The target is a DUF4352 domain-containing protein from Flavobacteriales.

Target sequence: MRGPILHIKLFTISLLLFSFTSLSNESKWNLIYQSDEVTIETKNHNCDFSDAYDQEFIFLRITNLTNSSLSLSYYLELWYDNECINCENKKPEYEKSFNLNARETIISDCINKSNESKIFVKFSLPLSKMPGVNKIVKLTNFELKNISLKYD

Starting binder sequence: MEIKSKLLKKTEDEVIYEYEVEYEKDGEKKKYHFLVKIRKLKGLPNLNAVNLKQFDPEDGELIFEMEFIIQNDDLEKGHKFATELVKLIVESKS

Every structure here is modelled, and every verdict on binding is a prediction computed from such a model, not a laboratory measurement.

The starting design is the first parent. In its central strand, the binder's I69 packs on the target's Y80 and V137 and pairs backbone to backbone with V137. Nearby, the binder's L62 only grazes the target's K113. Now take L62I + I69E: is this pair bad news for binding?

Prediction: yes, binding suffers badly, and the parent stays. The model gives no reliable placement, so no new contacts can be read. A likely reason is that I69E puts a charge where an oily side chain had oily neighbours, though the two substitutions are not separated.

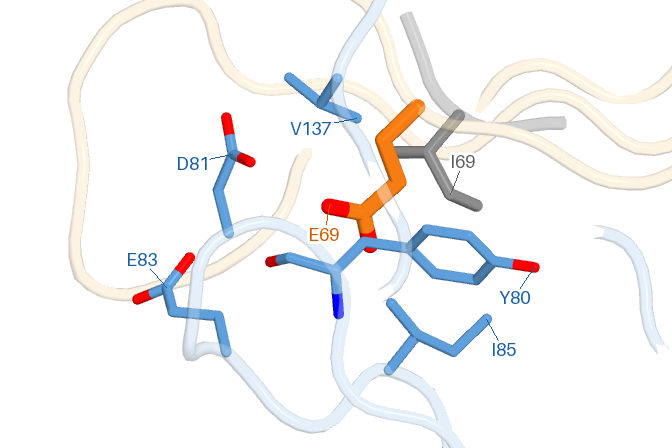
I69E in close-up, with the old side chain gray, the new one orange and target residues including Y80, I85 and V137 in blue. The close-ups each come from a single predicted structure, whose polar contacts are dashed; only those that persist from model to model count as bonds in the text.

The binder's L41, in a loop, packs on the target's I85. Its L88, on the helix, packs on the target's A52 and Y53. Give a verdict on L41K + L88F: tighter, looser, or same binding?

Prediction: looser, so the parent is unchanged. Again the modelled pose is too uncertain to show what the new side chains touch. L41K may hurt by setting a charged group against oily I85, but the effect of L88F cannot be told apart from it.

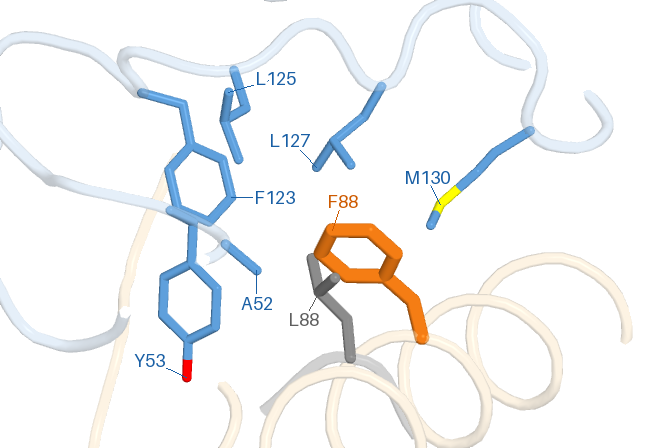
L88F in close-up, with target residues including A52, Y53 and M130.

M66 sits on the binder's central strand, against the target's Q55 and F123. E84, on the helix, lies against the target's M130 and P131. Should M66N + E84F go into the affinity-maturation round?

Prediction: yes; the pair seems to boost binding, and this design becomes the parent. N66 hydrogen-bonds to the target's Q55 and N115, while F84 packs on K129, M130 and P131. Perhaps each side chain now matches its surroundings better, polar beside polar and aromatic beside largely oily, but the pair shares the credit.

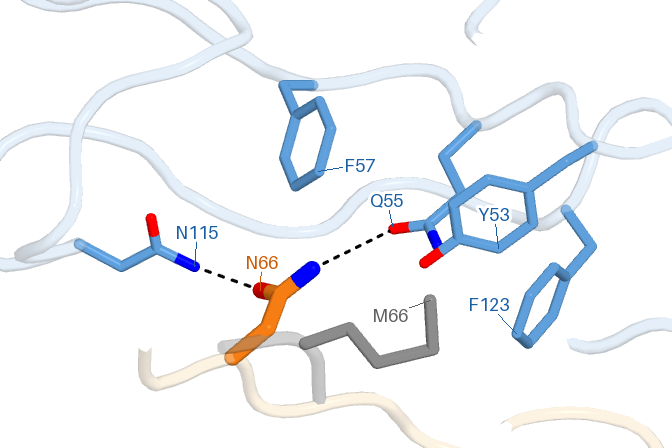
M66N in close-up, with target residues including Q55, N115 and F123.

Next along that strand, the binder's E67 hydrogen-bonds to the target's Y94 but also sits close to E93, another negative charge. Is E67D, which keeps the charge and shortens the side chain, bad news for binding?

Prediction: no, good news; binding rises, and D67 joins the parent. The new side chain hydrogen-bonds to the target's N115 instead, and the close approach to E93 is gone. Relief from that like-charge contact may explain the gain, even though the bond to Y94 is lost.

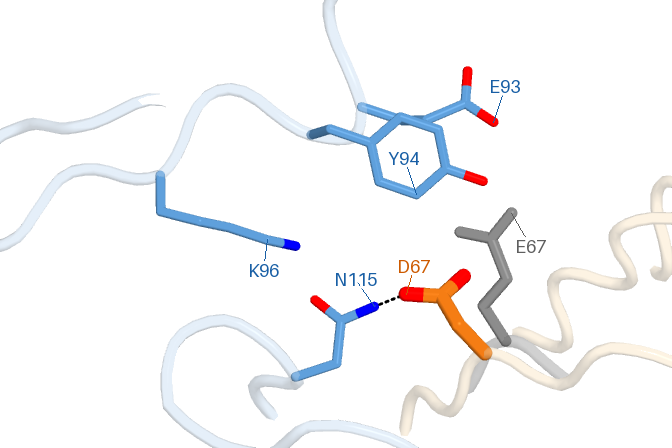
E67D in close-up, with target residues including E93, Y94 and N115.

At the end of the binder's helix, the side chain of S92 hydrogen-bonds to the backbone of the target's F49. I63 and D73 merely brush the target's K113 and N134. What is the verdict on I63Y + D73T + S92M: tighter, looser, or same binding?

Prediction: looser, and the parent stands. Y63 and T73 still only brush the same residues, while M92 packs on F49 without the hydrogen bond. Losing that polar contact could be the cost, but three substitutions arrive together and none can be blamed alone.

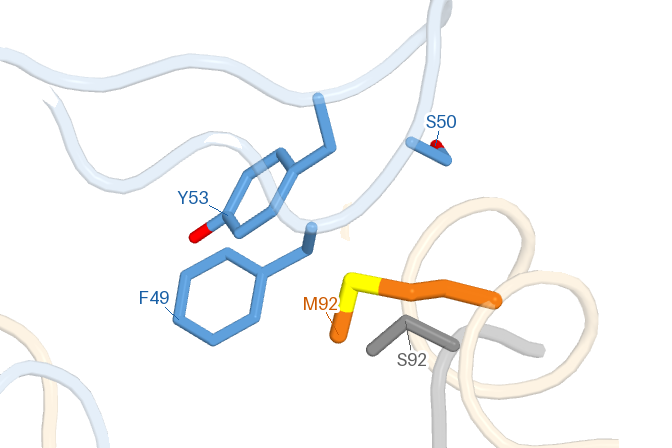
S92M in close-up, with target residues F49, S50 and Y53.

Two binder loop residues, K42 and N46, have no steady contact with the target. Should K42H + N46K go into the affinity-maturation round?

Prediction: yes; binding seems to improve, and both changes are carried forward. H42 now packs on the target's N89, whereas K46 still touches nothing steadily. The new contact at H42 is the visible difference, though the model does not test it apart from N46K.

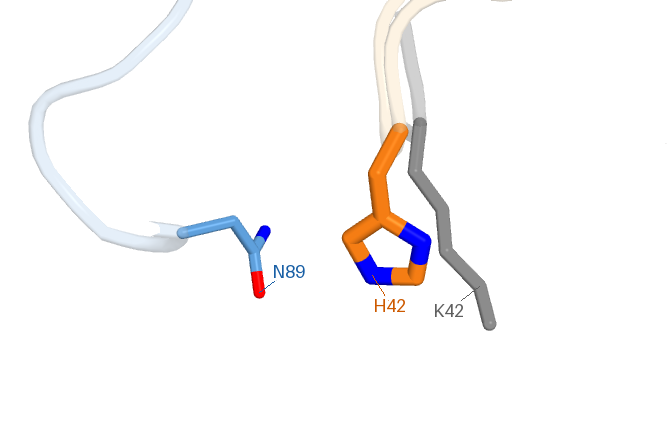
K42H in close-up, with the target's N89.

The binder's F81 reaches from the helix to the target's F123, M130, P131 and V133. Is F81G, which removes the whole side chain, bad news for binding?

Prediction: yes, binding suffers badly, and the parent keeps F81. G81 just grazes M130 and P131, and the neighbouring L85 loses its packing on the target's F123. The likely reason is size: glycine has no side chain to cover this oily patch.

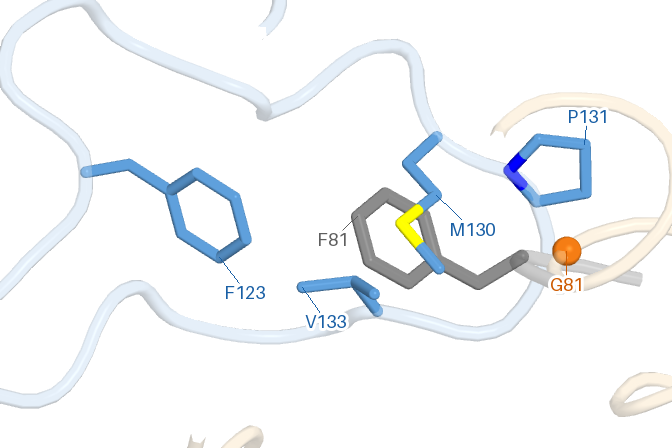
F81G in close-up, with target residues F123, M130, P131 and V133.

On the central strand, the binder's Q71 pairs backbone to backbone with the target's N134 and packs on K135. Give a verdict on Q71N, a shorter side chain with the same amide group: tighter, looser, or same binding?

Prediction: looser; Q71 stays in the parent. N71 keeps the pairing and the K135 contact, and even adds a hydrogen bond to N134. Elsewhere, the binder's D73 loses its hydrogen bond to N134 and F81 loses packing on M130 and P131. Those losses may outweigh the local gain.

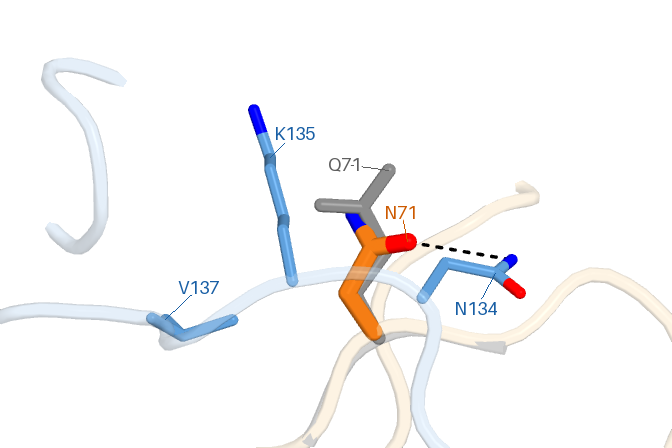
Q71N in close-up, with target residues N134, K135 and V137.

One step on, the binder's N72 barely meets the target's G132 and N134. Should N72A go into the affinity-maturation round?

Prediction: yes; it seems to boost binding, and A72 enters the parent. A72 has the same faint contacts as N72. Elsewhere, R39 gains a hydrogen bond to the target's Y94 and Q71 packs on N134. Nothing at position 72 itself explains the gain.

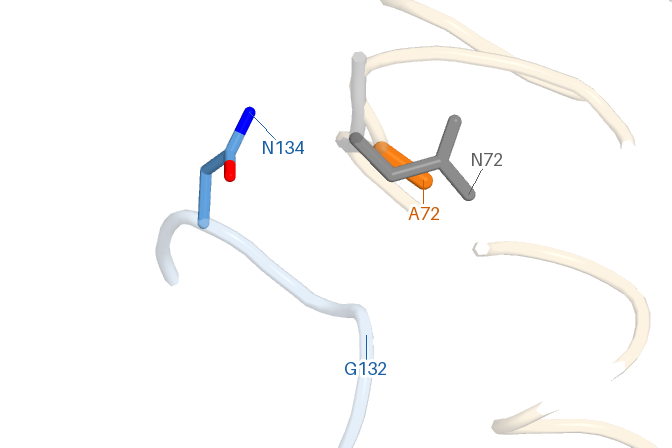
N72A in close-up, with target residues G132 and N134.

In this parent, the binder's Q71 pairs with the target's N134 and packs on N134 and K135, F81 covers F123, M130, P131 and V133, and L88 packs on A52. Is Q71D + F81G + L88Q bad news for binding?

Prediction: yes, binding suffers, and the parent holds. D71 keeps its pairing and adds a hydrogen bond to N134, and Q88 packs on A52 and Y53. G81, however, retains only a backbone pairing with P131. The lost aromatic bulk is a plausible cause, given the earlier F81G result.

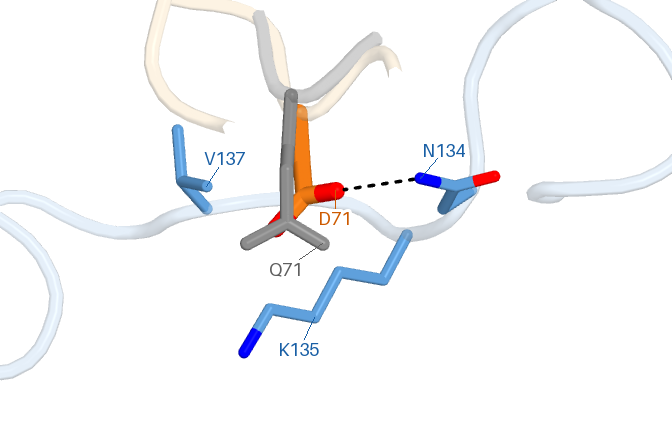
Q71D in close-up, with target residues N134, K135 and V137.

The binder's R39 forms a salt bridge with the target's E93 and a hydrogen bond to Y94, despite sitting near the like-charged K91. A49 just touches Y94. What is the verdict on R39N + A49N: tighter, looser, or same binding?

Prediction: much looser, so R39 and A49 remain. N39 only grazes K91, and N49 still just touches Y94. Asparagine carries no charge to answer E93, which probably accounts for much of the loss, although the substitutions are tested together.

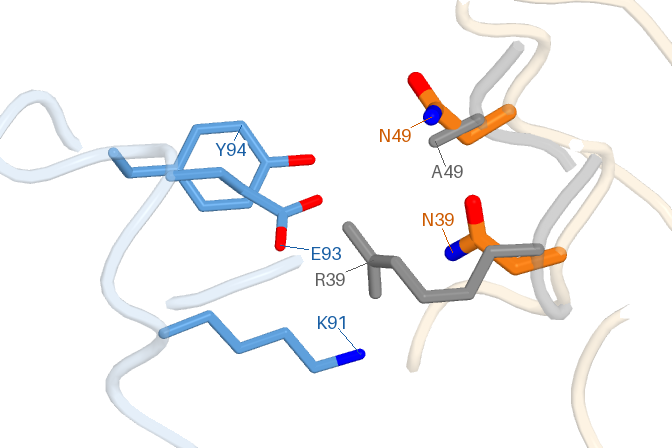
R39N and A49N in close-up, with target residues K91, E93 and Y94.

The binder's L41 packs on the target's I85, H42 lightly touches N89, and Y23 has no steady target contact. Should Y23K + L41F + H42E go into the affinity-maturation round?

Prediction: optional; binding seems about the same, and the parent is kept. F41 still packs on I85, E42 still lightly touches N89, and K23 remains without a steady contact. Phenylalanine is oily like leucine, which may be why the I85 contact survives.

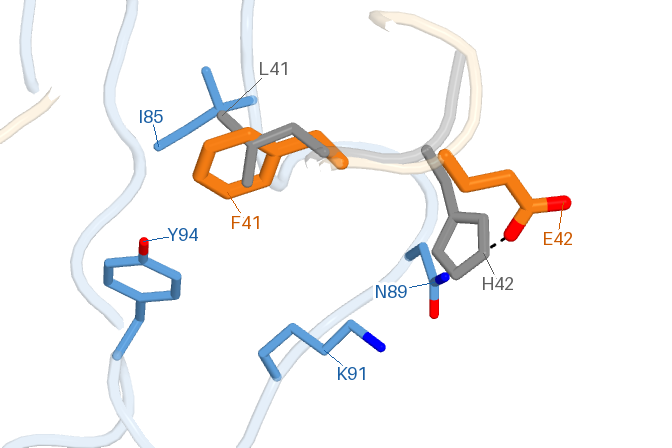
L41F and H42E in close-up, with target residues including I85 and N89.

The binder's I70, on the central strand, packs on the target's V133. Is I70P bad news for binding?

Prediction: yes, binding suffers badly, and I70 stays. P70 still packs on V133, so its direct contact does not explain the drop. Proline lacks the backbone N-H that strands commonly use in pairing, so a disturbed strand is a reasonable suspicion.

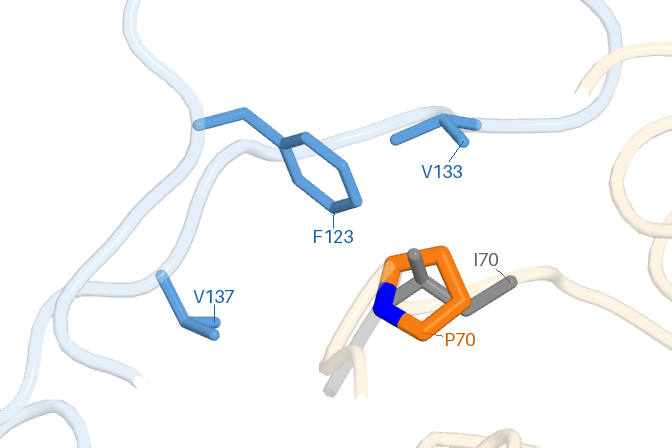
I70P in close-up, with target residues F123, V133 and V137.

With F81 left intact, consider Q71D + L88Q + K93Q. The binder's Q71 pairs with the target's N134 and packs on N134 and K135, L88 packs on A52, and K93 has no steady target contact. Is the verdict tighter, looser, or same binding?

Prediction: tighter, and all three substitutions join the parent. D71 keeps the pairing and packing and adds a hydrogen bond to N134. Q88 still packs on A52, and Q93 still lacks a steady contact. Aspartate's negative charge may suit the nearby K135 in a way N71 could not, but the credit belongs to the trio.

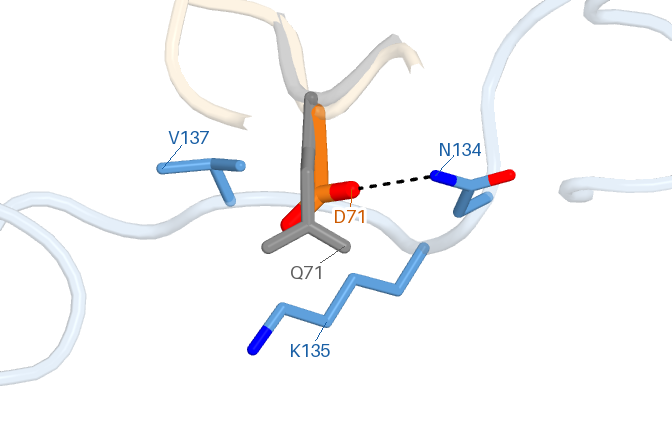
Q71D in close-up within this second combination, with target residues N134, K135 and V137.

The binder's L44 packs on the target's E83 and I85, L62 lightly touches K113, and N66 hydrogen-bonds to Q55. Should L44I + L62F + N66H go into the affinity-maturation round?

Prediction: optional; binding seems about the same, and the parent is retained. I44 keeps both contacts, F62 packs on K113, and H66 keeps the Q55 bond while packing on F49 and Y53. Meanwhile the binder's I69 loses its packing on F120, which may offset some of the gains.

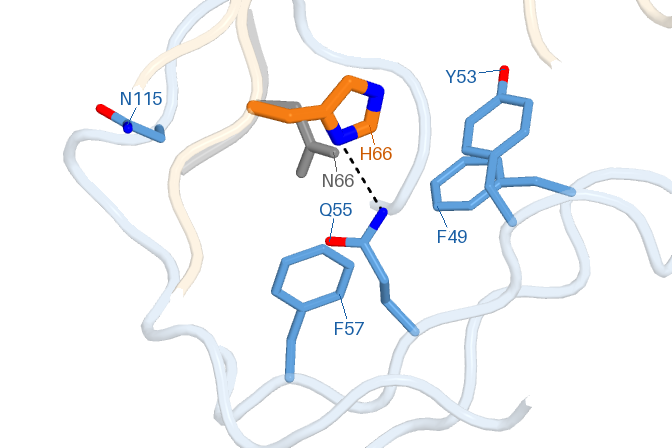
N66H in close-up, with target residues including F49, Y53 and Q55.

The binder's R39 holds the target's E93 and Y94 and packs on K91. I69 packs on Y80, F120 and V137, and A72 barely touches G132 and N134. Is R39K + I69P + A72N bad news for binding?

Prediction: yes, binding suffers badly, and the parent survives. K39 loses the salt bridge and hydrogen bond but stays near like-charged K91. P69 and N72 keep the contacts of the residues they replace. The lost polar contacts at position 39 may matter most, though the three changes are not separated.

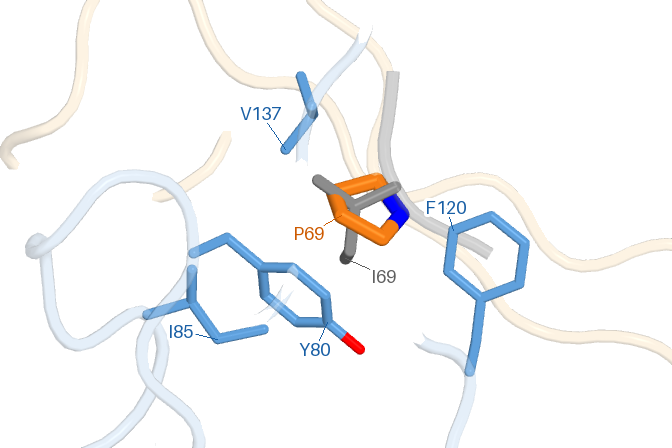
I69P in close-up, with target residues including Y80, F120 and V137.

At the binder's F64, an aromatic ring packs on the target's Y53. Give a verdict on F64L, oily but not aromatic: tighter, looser, or same binding?

Prediction: about the same, so the parent keeps F64. L64 barely touches Y53, and F84 elsewhere loses its packing on the target's K129. The contacts look slightly poorer, yet they do not translate into a clear predicted change.

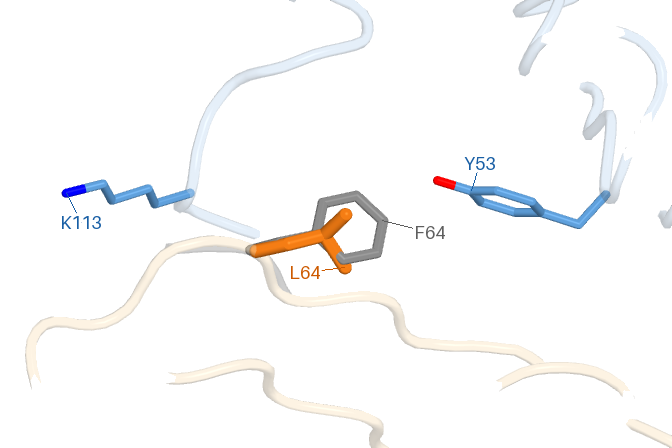
F64L in close-up, with target residues Y53 and K113.

The best design overall is therefore the parent that took in Q71D + L88Q + K93Q. It also carries K42H, N46K, M66N, E67D, N72A and E84F, and is predicted to bind far better than the starting design.

Final binder sequence: MEIKSKLLKKTEDEVIYEYEVEYEKDGEKKKYHFLVKIRKLHGLPKLNAVNLKQFDPEDGELIFENDFIIDADDLEKGHKFATFLVKQIVESQS

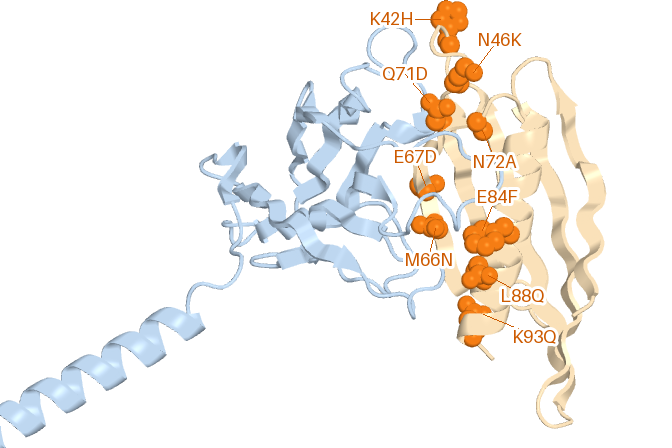
The whole final complex, with the target pale blue, the binder pale orange and the side chains that differ from the start shown as orange spheres.

What does this target want from a binder? The predictions favor a central strand with oily residues at 69 and 70, facing the target's Y80, F120, V137 and V133. Proline at 70 is predicted to be very costly; glutamate or proline at 69 appears only in combinations that fare just as badly. Between these and the helix, small polar or acidic side chains do well: asparagine at 66 near Q55, aspartate at 67 near N115 and, with less certainty, aspartate at 71 near N134 and K135.

On the helix, keep a large aromatic at 81 against F123, M130 and V133, since glycine there is predicted to be very costly. Phenylalanine at 84 looks favorable beside K129 and P131, though it was tested only with M66N. At 39, keep arginine for E93 and Y94; designs with asparagine or lysine fare much worse, but always alongside other changes. In the loop, an oily residue at 41 suits I85, while lysine there is suspect. Positions 64 and 72 show the limits of reading contacts: a weaker contact can be tolerated, and a gain can come without a new one.